# A nanobody against a Streptomyces 4a-hydroxytetrahydrobiopterin dehydratase

The starting design is a 119-residue nanobody (VHH) that rests against a mostly helical surface of its target, 4a-hydroxytetrahydrobiopterin dehydratase from an unclassified Streptomyces. All structures and binding effects here are model predictions, not experimental findings.

Target sequence: MPSEPLSQKEIEDRLRELPGWSFEDDRIHRTYRLGSHRAAGAFVAHVCVVQDELNHHSDLTLGYDTVRLAVNSHDAGGRVTEKDFALAERVQALAPAHGAH

Starting design: EVQLVESGGGVVQPGGSLRLSCAASGSISSKNFMAWYRQAPGKQRELVALIDSDGDSNSADSVKGRFTISRVNAKDTVYLQMNSLRPEDTALYYCYMFSLGGGRILVYWGQGTLVTVSS

In silico complex, binder last:
Amino acid sequence: MPSEPLSQKEIEDRLRELPGWSFEDDRIHRTYRLGSHRAAGAFVAHVCVVQDELNHHSDLTLGYDTVRLAVNSHDAGGRVTEKDFALAERVQALAPAHGAH
Amino acid sequence: EVQLVESGGGVVQPGGSLRLSCAASGSISSKNFMAWYRQAPGKQRELVALIDSDGDSNSADSVKGRFTISRVNAKDTVYLQMNSLRPEDTALYYCYMFSLGGGRILVYWGQGTLVTVSS
């Protein structure tokens, strides 16, 4: 089911509820910092579970103690949709218990 | 394999309290996350609260200050203390476990316990 692209204003409104997330190049993105490489790996693994549950996947980058997500919706012409925000919200909810900042 | 069994659901008046319990049994790895999710009729399942094996936790904004997740590792049991309940908290509440054991990503769900908040 294709999602409708969000307007610039809608994206900005939604980002006010997601501290640390930004919009750039038709993607929303955030980098989380973890307390160790092992903690970053566990966080990535849990994010993968969430992405499979939503059937919506981001570009995930695991650094030494960081995890970066960047996402838009290819079925909406590479634009940001509600699905991208649903993913961001799910990830944001996981972050504190993982120690992700 | 892990089994999760919830208990403690029921009918309660607005403003009331309930405490949910979830007992985990089976081959439980020492590093895991346990959580409560809920699903109201016609809505998507949403994370309510998450806690790691060291006791670090968070709750969803919609329940922050009202619900507290806790765990007792010796019993492999997680709890959700639900205070100041509102009608919108009415949902099927699921226990959840995420773990990395034996080189595998493992997710387990309970069957759910029903919480109804109505006068």

Residues are numbered sequentially along each chain, not by an antibody scheme. The binder's CDR3 lies along one helical patch: Tyr96 hydrogen-bonds to target His46, while Phe98, Leu100, Ile105 and Val107 together cover target Ala42, Ala45, His46 and Val49. Near the target's C-terminus, binder Phe33, Leu47, Leu50 and Asn58 meet target His98, Ala93, Ala97 and Pro96, respectively.

Each variant is built from, and compared with, the best design so far, called the reference.

## The CDR loops along the target helix

The D54Y/R104G change seems to help predicted binding. In CDR2, Asp54 has no steady partner, whereas Tyr54 lies against target Arg38, plausibly because a ring offers arginine a broad surface. CDR3 position 104 makes no lasting contact either way. Binder Leu47, Asn58 and Asp61 also gain contacts with target His46, His98 and Pro96, respectively. This comparison cannot separate the two substitutions, and both enter the reference.

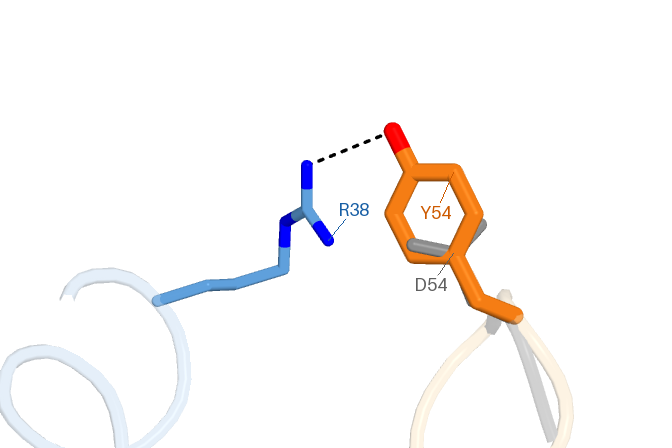
D54Y beside target Arg38, with the old binder laid onto the new pose, the old side chain gray, the new one orange and the target residue blue. Only one of the repeated predictions is pictured each time, with dashes for its possible hydrogen bonds; the text goes by what most predictions agree on, which may be fewer bonds.

The L100F variant is predicted to bind about as strongly as the reference, which stays. In CDR3, Leu100 only grazes target Ala45, and the larger phenylalanine settles against it. Binder Leu50 loses target Ala97, however, which may offset the gain.

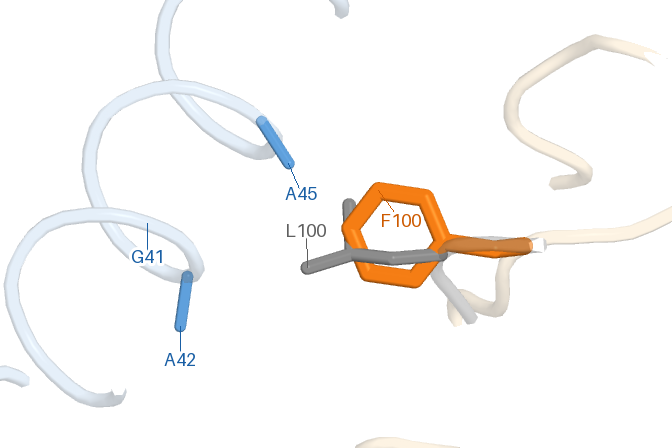
L100F with target Gly41, Ala42 and Ala45.

F33L leaves predicted affinity roughly as it is and is not kept. The CDR1 ring rests on target Ala42, while the smaller leucine only brushes target Ala42 and His98. Binder Leu47 also loses target His46, at no evident cost here.

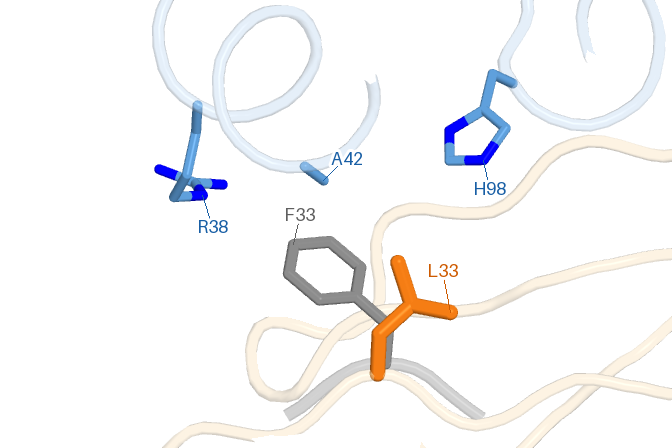
F33L with target Arg38, Ala42 and His98.

With Y54Q, modelled binding persists essentially unchanged, and the reference keeps tyrosine. Glutamine leans on target Arg38 as tyrosine does, suggesting that a neutral side chain with enough reach can serve without being aromatic.

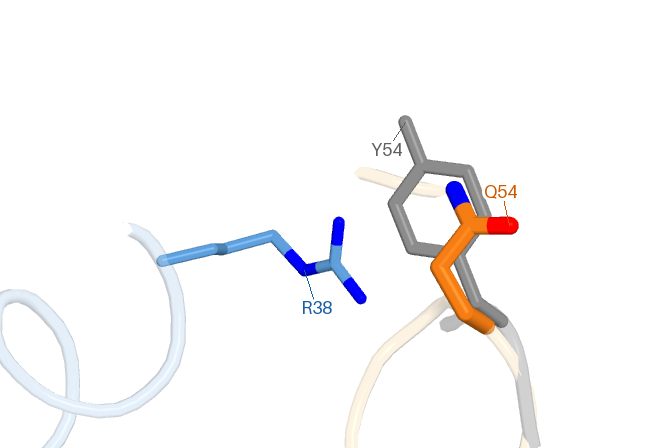
Y54Q with target Arg38.

Under Y96P, interaction with the target is expected to be strongly disfavoured. CDR3's Tyr96 both hydrogen-bonds to target His46 and presses against it. Proline has neither the hydroxyl nor the aromatic ring and may distort the backbone, but the variant cannot be placed reliably, so its contacts are unknown.

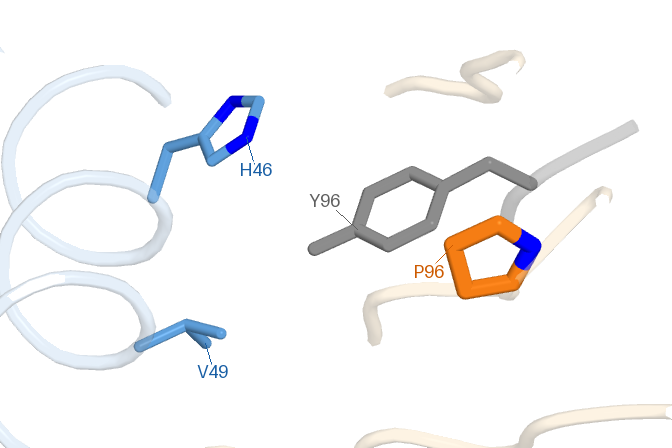
Y96P with target His46 and Val49.

## CDR1 and its neighbouring loops

The binder bearing K31D is predicted to stick better than the reference, and replaces it. Neither lysine nor aspartate at this CDR1 position touches the target steadily, so contacts do not explain the gain. A longer-range effect of reversing the charge is one possibility.

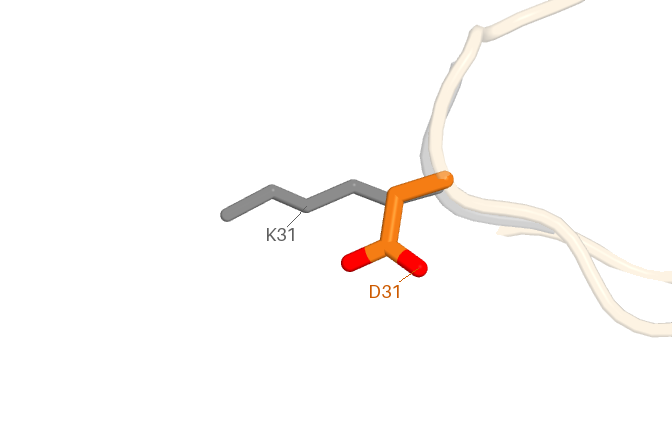
K31D, with no target residue close enough to be drawn.

Repeated with Asp31 in place, L100F seems to do little to predicted binding and is set aside. Phenylalanine again turns a glancing touch on target Ala45 into fuller contact, which shows that extra contact need not bring a benefit.

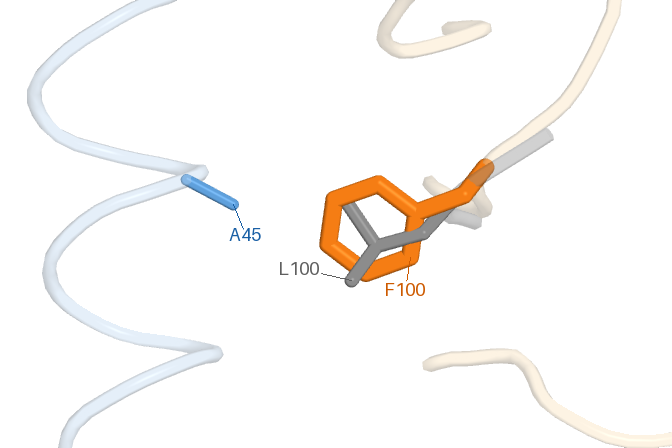
L100F with target Ala45.

The F33L variant, also repeated, is now computed to bind far less strongly than the reference. Leucine retains the ring's contact with target Ala42, but binder Leu47 again loses target His46. The contacts do not explain why the two attempts differ, so tolerance in one background is a poor guarantee in another.

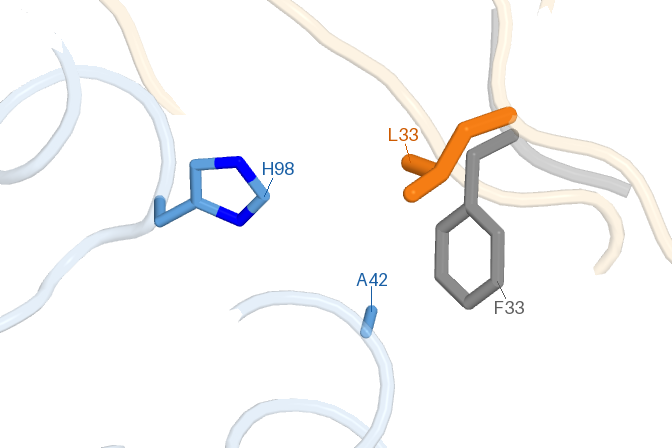
F33L with target Ala42 and His98.

F33M/Y54E weakens predicted affinity. Binder Met33 still meets target Ala42, and Glu54 replaces tyrosine's packing against target Arg38 with a salt bridge. As in both Leu33 variants, binder Leu47 loses target His46, hinting that the Phe33 ring supports that framework contact. Either substitution could be responsible for the decline.

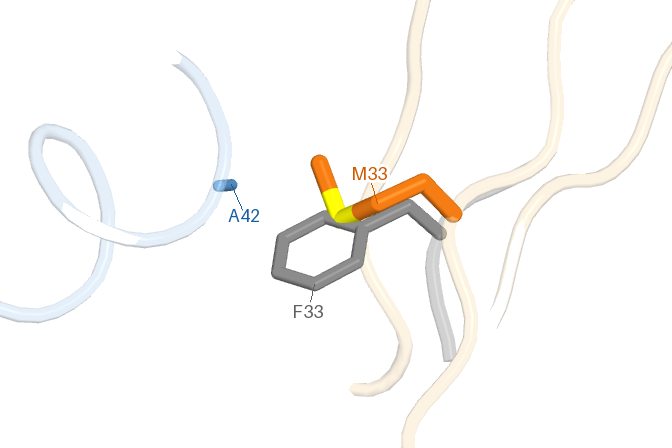
F33M with target Ala42.

## CDR2 and CDR3 across both patches

With D52E, modelled binding deteriorates sharply. Both aspartate and glutamate at this CDR2 position form a salt bridge with target Arg38, so no lost contact accounts for the drop. Glutamate's extra methylene may make the pairing more strained.

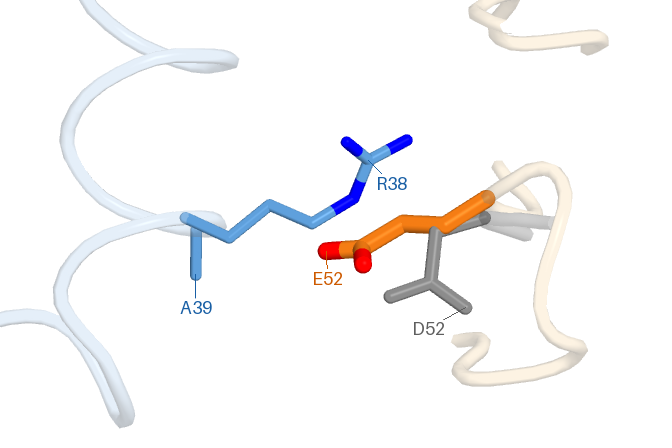
D52E with target Arg38 and Ala39.

Under N58M/L100V, interaction is expected to be heavily disfavoured. In the reference, CDR2's Asn58 fits against target Ala97, His98 and Gly99, where helix gives way to loop, and binder Leu100 skims target Ala45. The variant has no trustworthy pose. Losing the compact, polar asparagine is a plausible cause, but the shorter, branched valine may contribute.

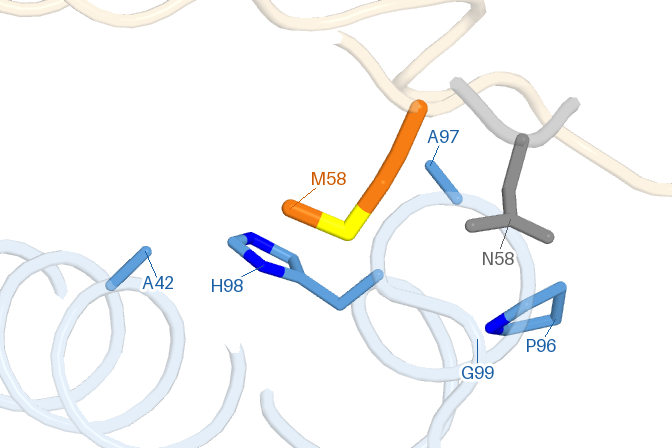
N58M with target Ala42, Pro96, Ala97, His98 and Gly99.

The binder bearing L50G/Y96R is predicted to stick far worse than the reference. CDR2's Leu50 covers target Ala97 and His98, whereas glycine scarcely reaches the alanine. Binder Arg96 trades tyrosine's hydrogen bond and packing at target His46 for a salt bridge with target Glu53, and framework Tyr37 loses its packing against that histidine too. Binder Phe33 and Phe98 gain target His98 and Val49, respectively, but the new contacts apparently cannot repay the combined losses.

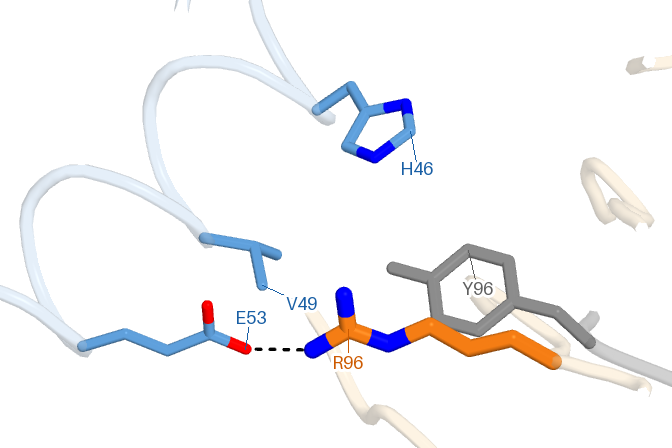
Y96R with target His46, Val49 and Glu53.

The S59K change seems to hurt predicted binding badly. This CDR2 position only brushes target Pro96 and Ala97, before and after. The losses appear nearby, where binder Leu50 leaves target Ala97 and binder Asp61 leaves target Pro96. Lysine's positive charge may disturb this edge of the interface.

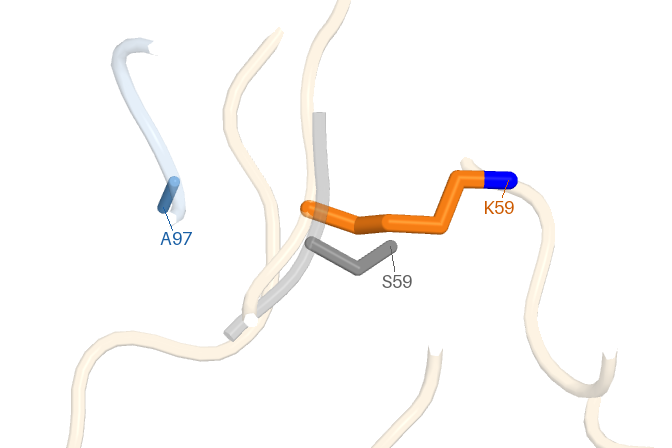
S59K with target Ala97.

## CDR3 against the helix face

The V107P variant is computed to bind much less strongly than the reference. Proline keeps valine's contact with target Val49, yet binder Leu50 and Asp61 again lose target Ala97 and Pro96. Proline restricts the backbone and lacks an amide hydrogen, so it may reshape CDR3 and shift how the binder sits.

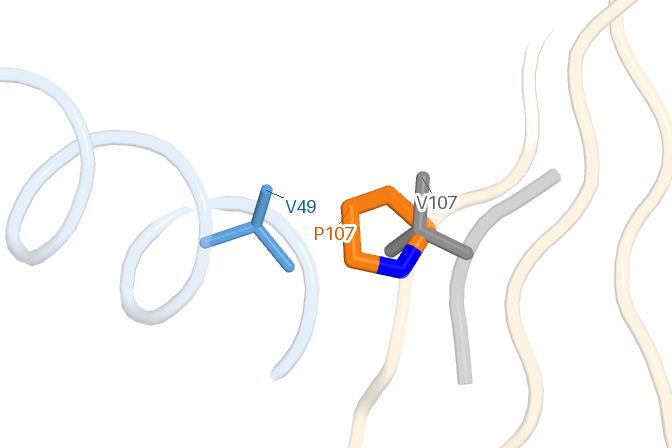
V107P with target Val49.

L100H greatly weakens predicted affinity. Leucine's light touch on target Ala45 disappears, and histidine finds no steady partner. That small loss hardly explains so large a drop. Since phenylalanine is tolerated, polarity is a likelier problem than size beside this nonpolar patch.

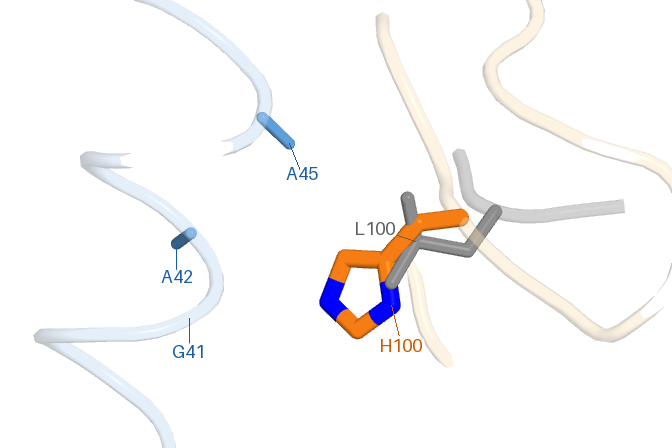
L100H with target Gly41, Ala42 and Ala45.

With F98L, modelled binding improves, and the variant becomes the reference. Binder Phe98 rests only on target His46, while leucine engages target Ala45 as well. Binder Phe33 gains target His46 and His98, although binder Ile105 loses target Val49. The smaller hydrophobic side chain may let the surfaces settle together more closely.

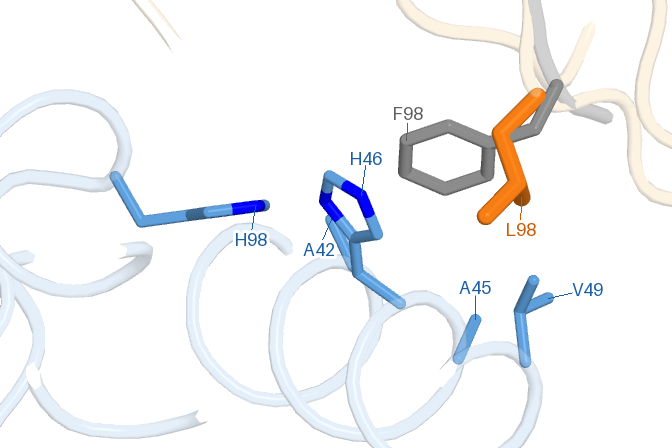
F98L with target Ala42, Ala45, His46, Val49 and His98.

## CDR2 from target Arg38 to the C-terminal patch

Under Y54D, which restores the starting residue, interaction is expected to be strongly disfavoured. Aspartate forms a salt bridge with target Arg38 in place of tyrosine's packing, and binder Asn58 loses target Gly99. This isolates position 54 and supports tyrosine's value in the present background. An exposed charge pair may not repay the cost of shedding water, consistent with neutral glutamine being tolerated.

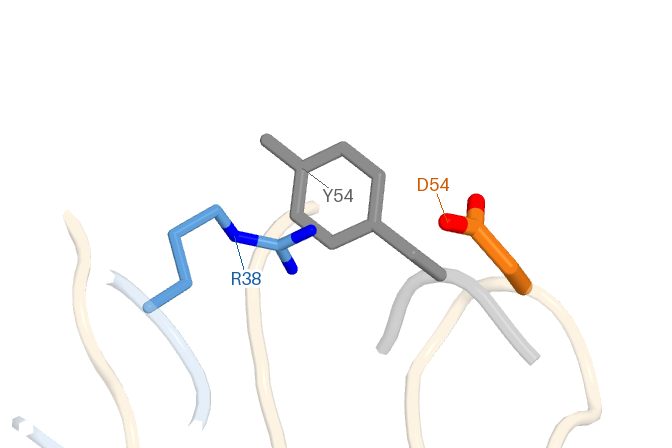
Y54D with target Arg38.

The binder bearing L50V/S59M is predicted to stick about as well as the reference and is not adopted. Valine preserves leucine's contacts with target Ala97 and His98, and methionine, like serine, only skims target Pro96 and Ala97. Binder Asp56 gains a salt bridge with target Arg38 while binder Asp61 loses target Pro96, changes that may balance.

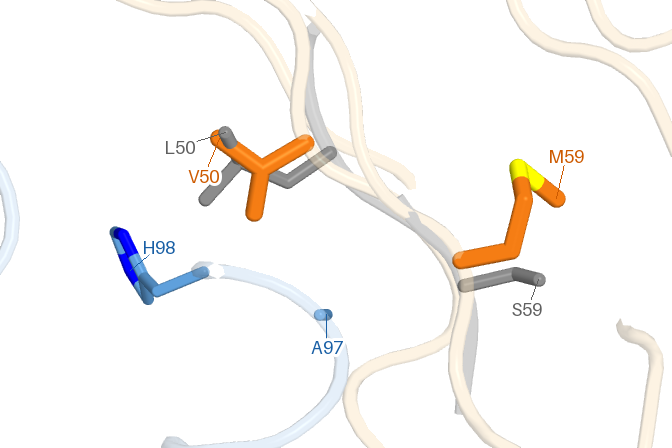
L50V/S59M with target Ala97 and His98.

## The whole interface

The best design carries K31D/D54Y/F98L/R104G. It is predicted to bind far better than the starting design, and its interface is modelled with confidence.

Final design: EVQLVESGGGVVQPGGSLRLSCAASGSISSDNFMAWYRQAPGKQRELVALIDSYGDSNSADSVKGRFTISRVNAKDTVYLQMNSLRPEDTALYYCYMLSLGGGGILVYWGQGTLVTVSS

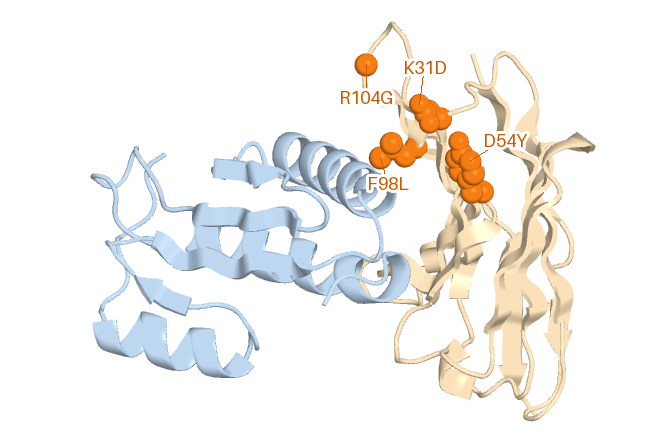
The final complex, with the target pale blue, the binder pale orange and the side chains that differ from the start as orange spheres.

The predictions favour a binder that surrounds target His46, with hydrogen bonds from Tyr37 and Tyr96 and hydrophobic packing from Phe33, Leu47 and Leu98. Phenylalanine is the safest residue tried at binder position 33, while leucine outperforms it at 98. Nonpolar binder Ile105 and Val107 cover target Ala45 and Val49.

On the C-terminal patch, the favoured designs keep an aliphatic residue at binder position 50, alongside binder Asn58 and Asp61. Facing target Arg38, they have tyrosine or glutamine at binder position 54 and the short aspartate at 52. Aspartate is also preferred to lysine at binder position 31, despite making no steady contact.

The predictions argue against giving the binder proline at 96 or 107, histidine at 100, lysine at 59, glutamate at 52 or aspartate at 54. Overall they favour snug, largely neutral packing, and every variant that trades such packing for a salt bridge fares worse.